Scientist: The nanobody covers a patch of strands and loops on an ASCH domain-containing protein, where hydrophobic side chains lie among charged ones.

The target sequence is: MKCLSVSQPYADLIIQGKKTVELRTWNTKFRGEFLVHAPLVIKTEVCKKLGIDKESLRTGVIIGRAELYDVKVYNTAKELKSDYSKHLASSEFLDHKYGFLLKNPKELRVPIPYKGSLGIF

The starting nanobody is: QVQLVETGGGLVQAGGSLRLSCVASGGIFSTASWGWFRQAPGKERDFVAGIIAEFDSTYYQDSVKGRFTISRDNAKNTVYLQMNSLKPEDTAVYYCKAYVARGPGSRRPYDVWGRGTLVTVSS

Co-folded model of the target and the binder:
């Protein structure tokens, strides 16, 4: 199973089913299930904007899995902003034109410690 | 008193194969997740391969994907690492790790390391 690193708080939002679009600057032909890894880095300003307690977030762990079923291309900032309720991304992601469409999140009951950089799909 | 013991290390020529074994004792491992890690001289211990029991899934560091295979035999409480197409950069002490829940409903793992087995790949 492939593994993707997603910075907190976005990793938790994916596993909770609140974030169904993951924005990237690159495309992929991969489709299927993947492991969600939360690295050590927390996007503190995103936590503040979303009212998330950063001390509650898991880091350095694989927290669950999700399924990538399609990729949406955003050609304008207007298109990207219209999907804010799905990606929850801050303005720093306005140049990210690929939206990975996610479904079927499943949280691990026992998160698995995992250190180091992960490859892309 | 959980213990993990690795075996199967040794000296092998580049392009060769080794199979590492990790035998667990002193606990219940049917729902445990597993990892193989390695430490090259002068470097930190790095992830190699893992099994997630809850998802019945395996995952690998990119540098070993397609060459290494992790597997388990629950009847023997044993985890294997089949290493094929070995390269000199695979030289390291290889460690087995088990991730076990501390109790029912716990979200914090209890983890145990093996003592390690040396793998040396000569050119």
């Amino acid at each position: 199973m492939k593994c993707l690193s997603v910075s907190q708080p976005y990793a938790d939002l994916i596993i909770q089913g609140k974030k169904t679009v993951e924005l990237r600057t690159w495309n992929t032909k991969f489709r299927g299930e993947f492991l969600v890894h939360a690295p050590l880095v927390i996007k503190t300003e995103v936590c503040k904007k979303l009212g998330i307690d950063k001390e509650s977030l898991r880091t350095g762990v694989i927290i669950g899995r999700a399924e990538l079923y399609d990729v949406k291309v955003y050609n304008t900032a207007k298109e990207l902003k219209s999907d804010y309720s799905k990606h929850l991304a801050s303005s720093e992601f306005l140049d990210h034109k690929y939206g990975f469409l996610l479904k079927n999140p499943k949280e691990l009951r026992v998160p698995i410690p995992y250190k180091g950089s992960l490859g892309i799909f | 008193q959980v213990q993990l013991v690795e075996t199967g290390g040794g000296l092998v020529q580049a392009g060769g194969s080794l199979r590492l074994s990790c035998v667990a004792s002193g606990g219940i491992f049917s729902t445990a997740s597993w990892g193989w890690f390695r430490q090259a001289p002068g470097k930190e211990r790095d992830f190699v391969a893992g099994i997630i029991a809850e998802f019945d899934s395996t995952y690998y560091q990119d540098s070993v994907k397609g060459r290494f295979t992790i597997s388990r035999d629950n009847a023997k409480n044993t985890v294997y690492l089949q290493m094929n197409s070995l390269k000199p950069e695979d030289t390291a002490v290889y460690y087995c790790k088990a991730y076990v829940a501390r109790g029912p409903g716990s979200r914090r793992p209890y983890d145990v390391w093996g003592r390690g087995t040396l793998v040396t790949v000569s050119s």

How do they meet?

Colleague: The binder's CDR2 loop lies against target L35, I62 and L108 and reaches target M1, while CDR1 and CDR3 meet the target loop around I112. Numbering is sequential along each chain, with no antibody scheme. None of these binders has been made or assayed, so structures and binding effects alike are predictions.

Scientist: What happens in the first round, with P to L at position 109 in CDR3?

Colleague: Predicted binding is stronger, and the substitution is kept. Leucine rests on target V110 as proline does, while a salt bridge between binder R107 and target E107 disappears. The contacts don't explain the gain, though removing proline's backbone constraint may help.

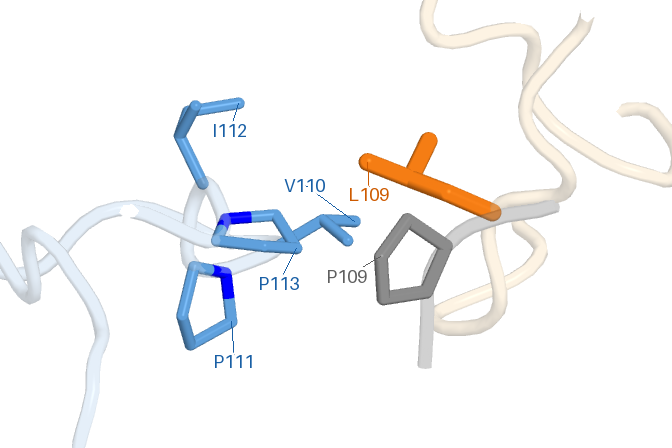
P to L at position 109, with the old side chain in gray, the new one in orange and target V110 through P113 in blue. Here and below, any dashes link polar atoms that lie close in one sampled model; some don't hold up in repeat predictions, and the text doesn't count them.

Scientist: And E to D at position 54, in CDR2?

Colleague: That is a large predicted loss. Binder E54 lies against target L108 and R109 and hydrogen-bonds to the R109 backbone, whereas the variant cannot be placed reliably. Aspartate keeps the charge but is a carbon shorter, so reach may matter. E54 stays.

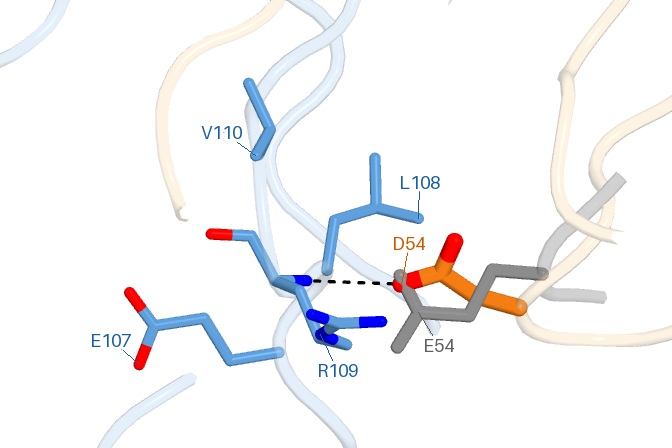
E to D at position 54, beside target L108 and R109.

Scientist: What about S to A at position 57, in the same loop?

Colleague: Computed binding goes up, so alanine joins the best design so far. Serine only grazes target M1, but alanine settles against it. Dropping the hydroxyl probably suits the nonpolar methionine side chain.

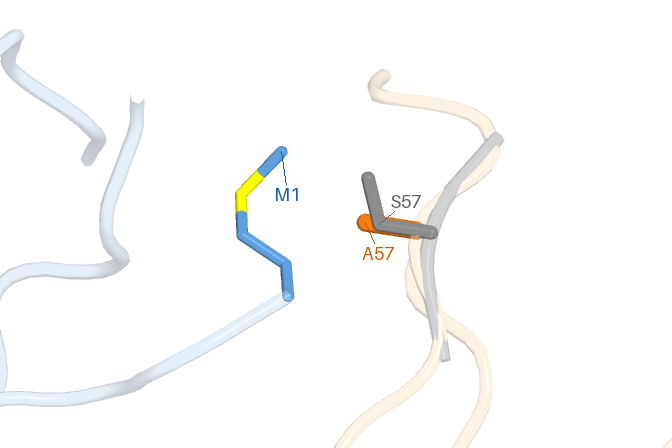
S to A at position 57, beside target M1.

Scientist: How does Y to W at position 99, in CDR3, fare?

Colleague: It is predicted to bind worse, and tyrosine remains. Both rings contact target I112 and P113, and tryptophan adds a hydrogen bond to the P113 backbone. Elsewhere, binder F37 replaces F47 against target Y114, binder D62 forms a salt bridge with target K2, and binder L109 reaches target I112. However, binder I52 loses target L108, and binder F55 loses target K106. The larger ring may shift the interface at CDR2's expense.

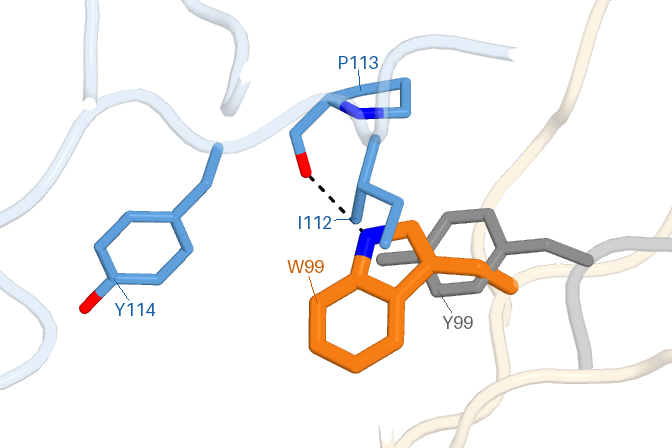
Y to W at position 99, with target I112, P113 and Y114.

Scientist: What does F to N at position 55 do, in CDR2?

Colleague: Predicted binding is much weaker. Binder F55 spreads across target L35, G64, R65, K106 and L108, and with asparagine no dependable binding arrangement emerges. A small polar amide presumably cannot replace a ring lying among leucines and the hydrocarbon stems of charged residues.

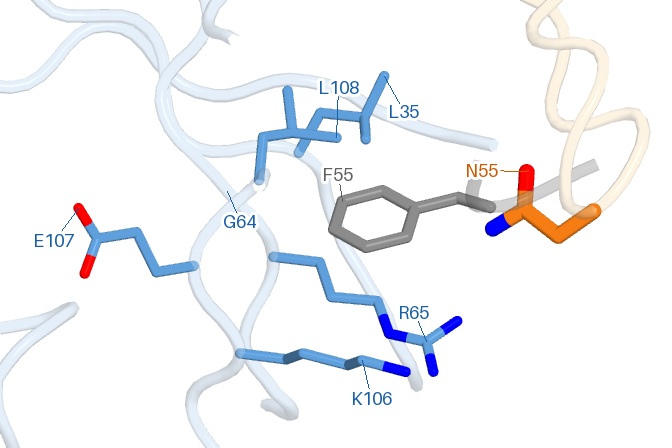
F to N at position 55, overlaid on the earlier design's pose, with target L35, G64, R65, K106 and L108.

Scientist: And F to G at position 55?

Colleague: Computed binding goes down sharply, so F55 is retained. Glycine offers that patch no side chain, and the binder's placement is again uncertain. Both results suggest that the ring's hydrophobic bulk is important.

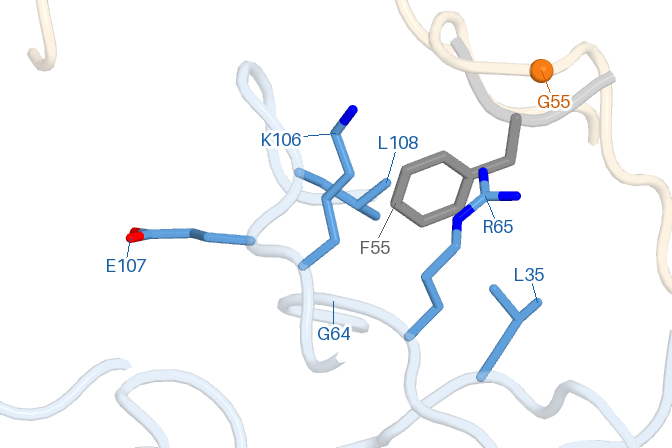
F to G at position 55, with target L35, G64, R65, K106 and L108.

Scientist: What comes of E to Y at position 54?

Colleague: A large predicted loss, and it is dropped. There is no trustworthy model of this complex. A bulky, rigid ring may be unable to reproduce glutamate's fit against target L108 and the R109 backbone.

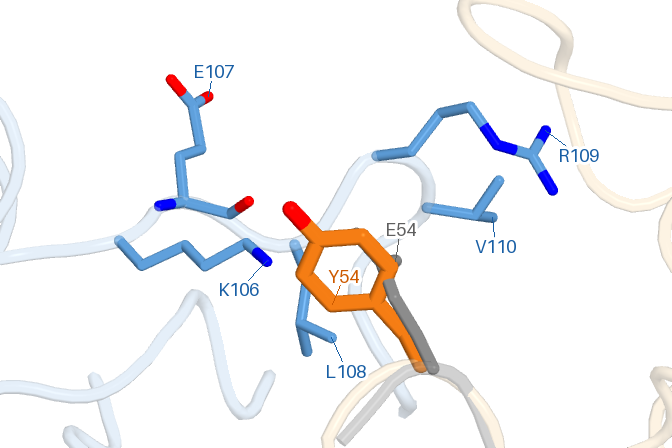
E to Y at position 54, overlaid on the earlier design's pose, with target K106 through V110.

Scientist: How about A to V at position 53, also in CDR2?

Colleague: It is predicted to bind far better and becomes the best design so far. Neither residue makes lasting contact with the target. Binder S33 regains its starting contact with target I112, while binder Y99 leaves that residue. The effect looks indirect: branched valine might steady the loop that presents binder I52, E54 and F55.

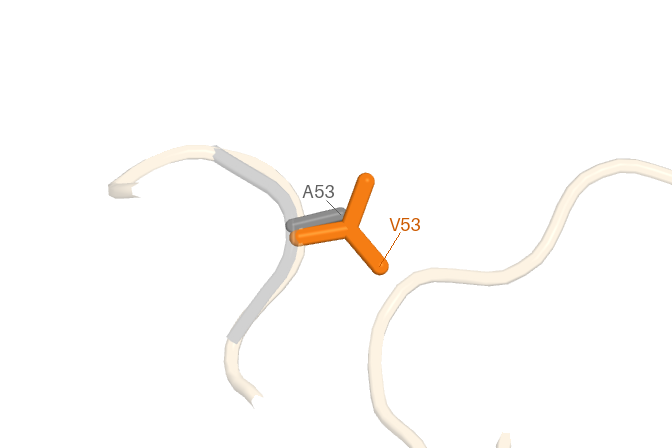
A to V at position 53, with no target residue near enough to draw.

Scientist: And D to E at position 111, in CDR3?

Colleague: Predicted binding is weaker, so aspartate stays. Neither side chain consistently touches the target, and the charge is the same, so the contacts leave this unexplained.

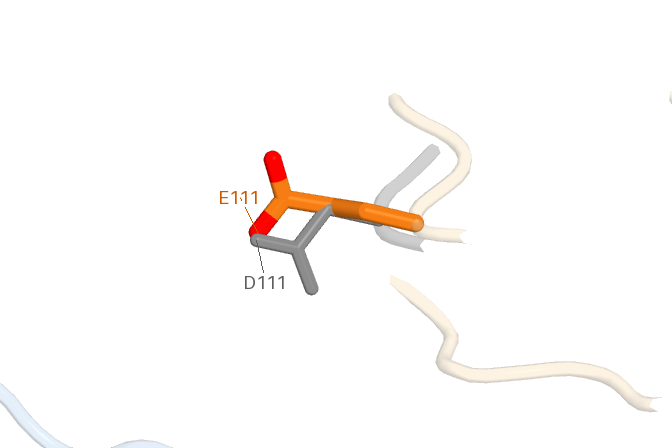
D to E at position 111, with no target residue near enough to draw.

Scientist: What follows from A to L at position 57?

Colleague: Computed binding goes down a long way, and leucine is rejected. It keeps the contact with target M1 and adds target L35, and binder R107 gains a hydrogen bond to the target R109 backbone. But binder T58 loses its backbone hydrogen bond with target M1, and binder I52 loses target L108. The extra bulk may wedge CDR2 away.

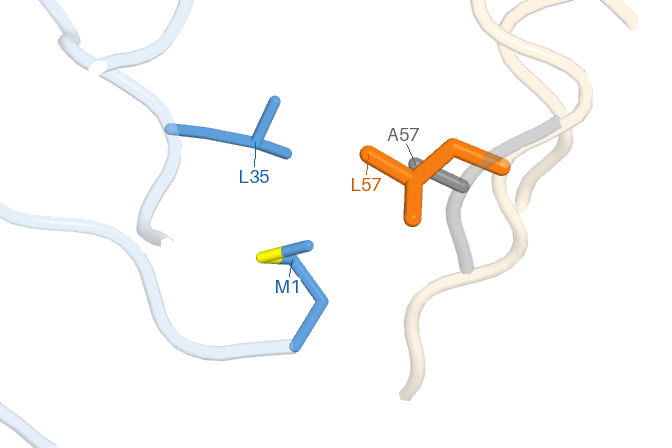
A to L at position 57, with target M1 and L35.

Scientist: What about Y to I at position 59, further along CDR2?

Colleague: That brings a predicted loss, so Y59 remains. Tyrosine covers target L35 and I62, whereas isoleucine keeps L35 and trades I62 for target Y114. Binder R107 again gains its bond to the target R109 backbone. The flat ring may cover the two strand residues better than a shorter, branched chain can.

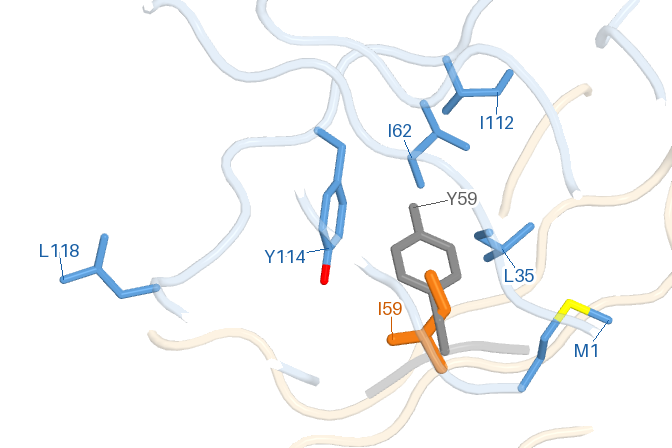
Y to I at position 59, with target residues including L35, I62 and Y114.

Scientist: In CDR1, how does S to N at position 33 turn out?

Colleague: It is predicted to bind much worse and is set aside. Both residues touch target I112. Binder Y99 returns to I112 too, but binder I52 loses target L108. Perhaps the larger polar group fits poorly beside isoleucine and disturbs the neighbouring packing.

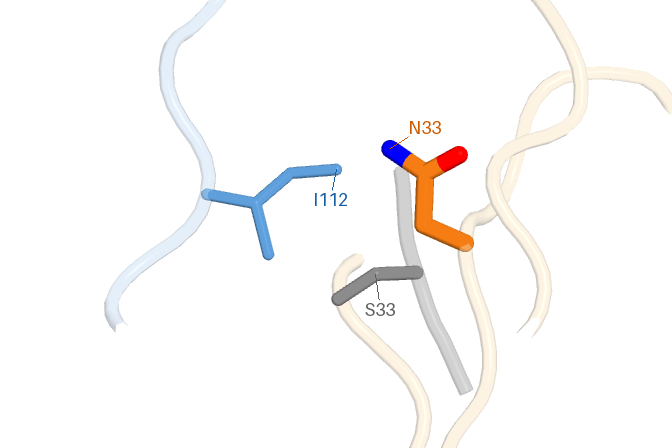
S to N at position 33, beside target I112.

Scientist: And E to V at position 54?

Colleague: Predicted binding is far weaker, and E54 is kept. Where this variant sits is unclear. Valine is short and its side chain cannot hydrogen-bond, so it probably gives up glutamate's hold on the target R109 backbone.

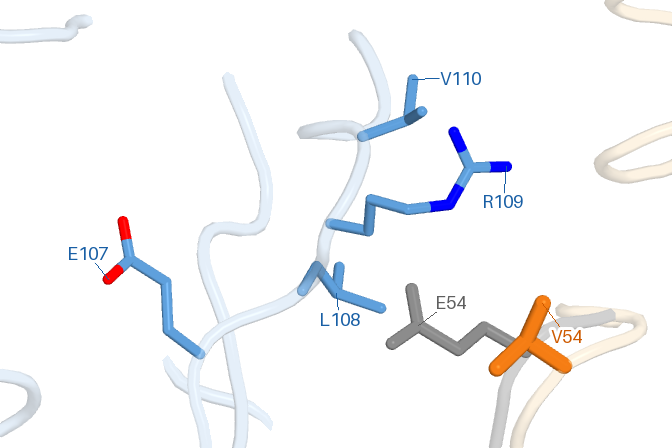
E to V at position 54, overlaid on the earlier design's pose, with target E107 through V110.

Scientist: What does the round with A to G at position 57 show?

Colleague: A large predicted loss, leaving alanine in place. Glycine only brushes target M1, although binder R107 gains the bond to the target R109 backbone. With serine and leucine also behind alanine, this site seems to suit a small nonpolar side chain.

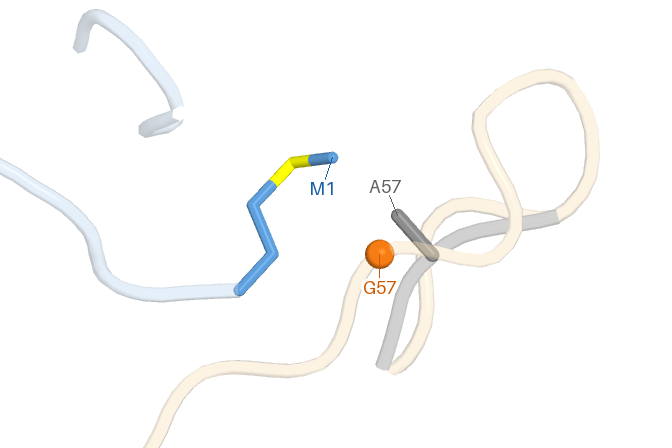
A to G at position 57, beside target M1.

Scientist: What about R to E at position 107, in CDR3?

Colleague: Computed binding goes down steeply, so arginine stays. Binder R107 has only a glancing contact with target R109 here, and glutamate holds none. Repulsion from target E107 is conceivable, but the contacts don't account for so large an effect.

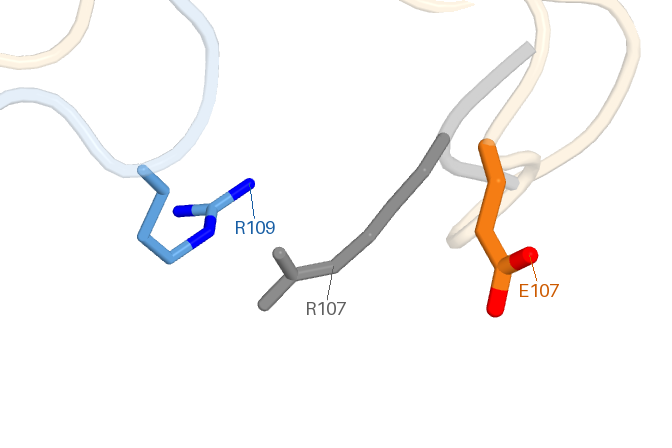
R to E at position 107, beside target R109.

Scientist: And S to D at position 33?

Colleague: Predicted binding is much weaker, and serine is retained. As with asparagine, the residue still touches target I112, binder Y99 joins it there, and binder I52 loses target L108. Since neutral and charged replacements behave alike, size is a likelier cause than charge.

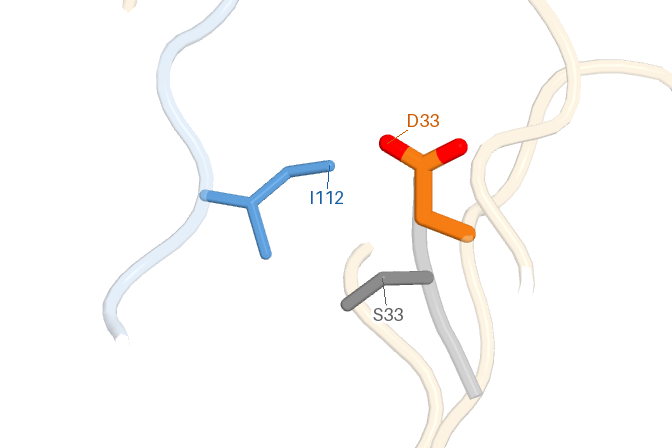
S to D at position 33, beside target I112.

Scientist: How does L to G at position 109 fare?

Colleague: It gives a predicted gain and is carried forward. Glycine gives up leucine's contact with target V110, which binder A32 now meets. Binder R107 gains a backbone hydrogen bond to target R58, although this brings two positive charges close. Leucine improves on proline and glycine on leucine, so backbone freedom may matter more here than side-chain packing.

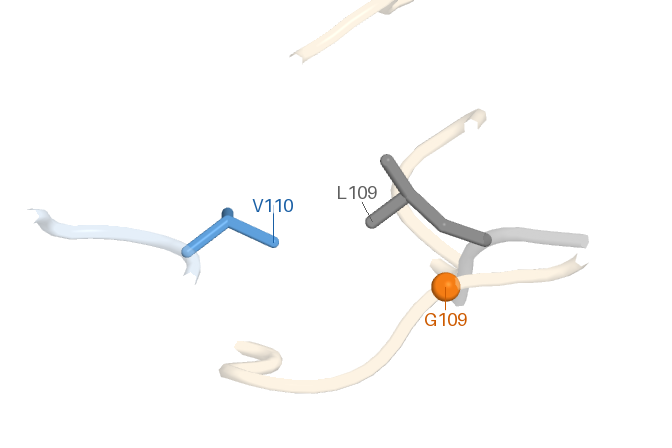
L to G at position 109, beside target V110.

Scientist: On that background, what does E to Y at position 54 do?

Colleague: It is again predicted to bind far worse and is discarded. Glutamate still holds target L108 and R109, while the tyrosine variant has no reliable placement. The intervening substitutions don't appear to relax the preference for glutamate.

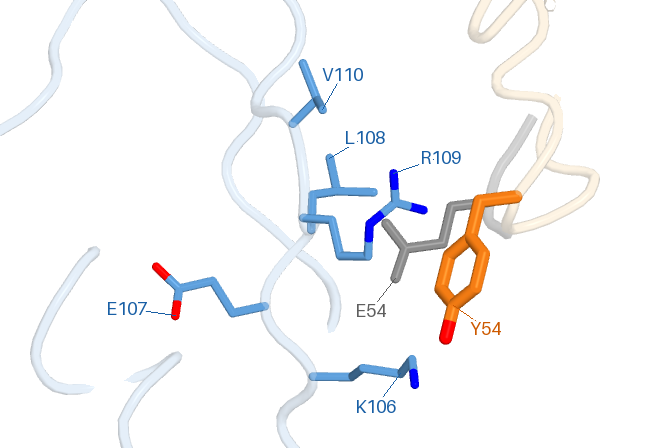
E to Y at position 54, overlaid on the earlier design's pose, with target K106 through V110.

Scientist: Which design is best overall?

Colleague: The one combining A to V at position 53, S to A at position 57 and P to G at position 109, reached by way of leucine. Its predicted binding is far stronger than the starting design's, and its interface is modelled with confidence.

Its sequence is: QVQLVETGGGLVQAGGSLRLSCVASGGIFSTASWGWFRQAPGKERDFVAGIIVEFDATYYQDSVKGRFTISRDNAKNTVYLQMNSLKPEDTAVYYCKAYVARGPGSRRGYDVWGRGTLVTVSS

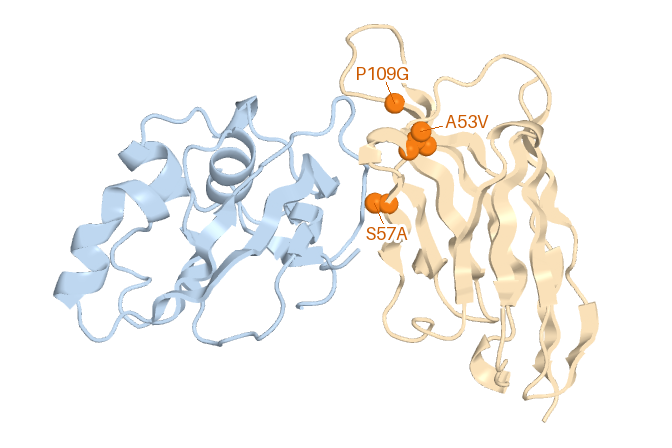
The final complex, with the target in pale blue, the binder in pale orange and side chains that differ from the start as orange spheres.

Scientist: So what does this target want from a binder?

Colleague: The predictions favor a closely fitted CDR2. Binder I52, F55 and Y59 supply hydrophobic cover for target L35, I62 and L108, with aromatic rings preferred at 55 and 59. Glutamate at binder position 54 reaches the target R109 backbone. Alanine at 57 meets target M1 while preserving the backbone bond from binder T58, and valine at 53 seems to help indirectly.

Along the target loop from E107 to Y114, they favor a small serine at binder position 33, tyrosine at 99 and arginine at 107, with flexible glycine at 109. In the best design, that arginine forms a salt bridge with target E107 and hydrogen bonds to the backbone of target L108 and R109.

The predictions argue against replacing binder E54 or F55, enlarging positions 33, 57 or 99, removing the side chain at 57, reversing the charge at 107 or lengthening D111. Extra contacts are no guarantee: every substitution that separates binder I52 from target L108 is predicted to bind worse, whatever it gains elsewhere.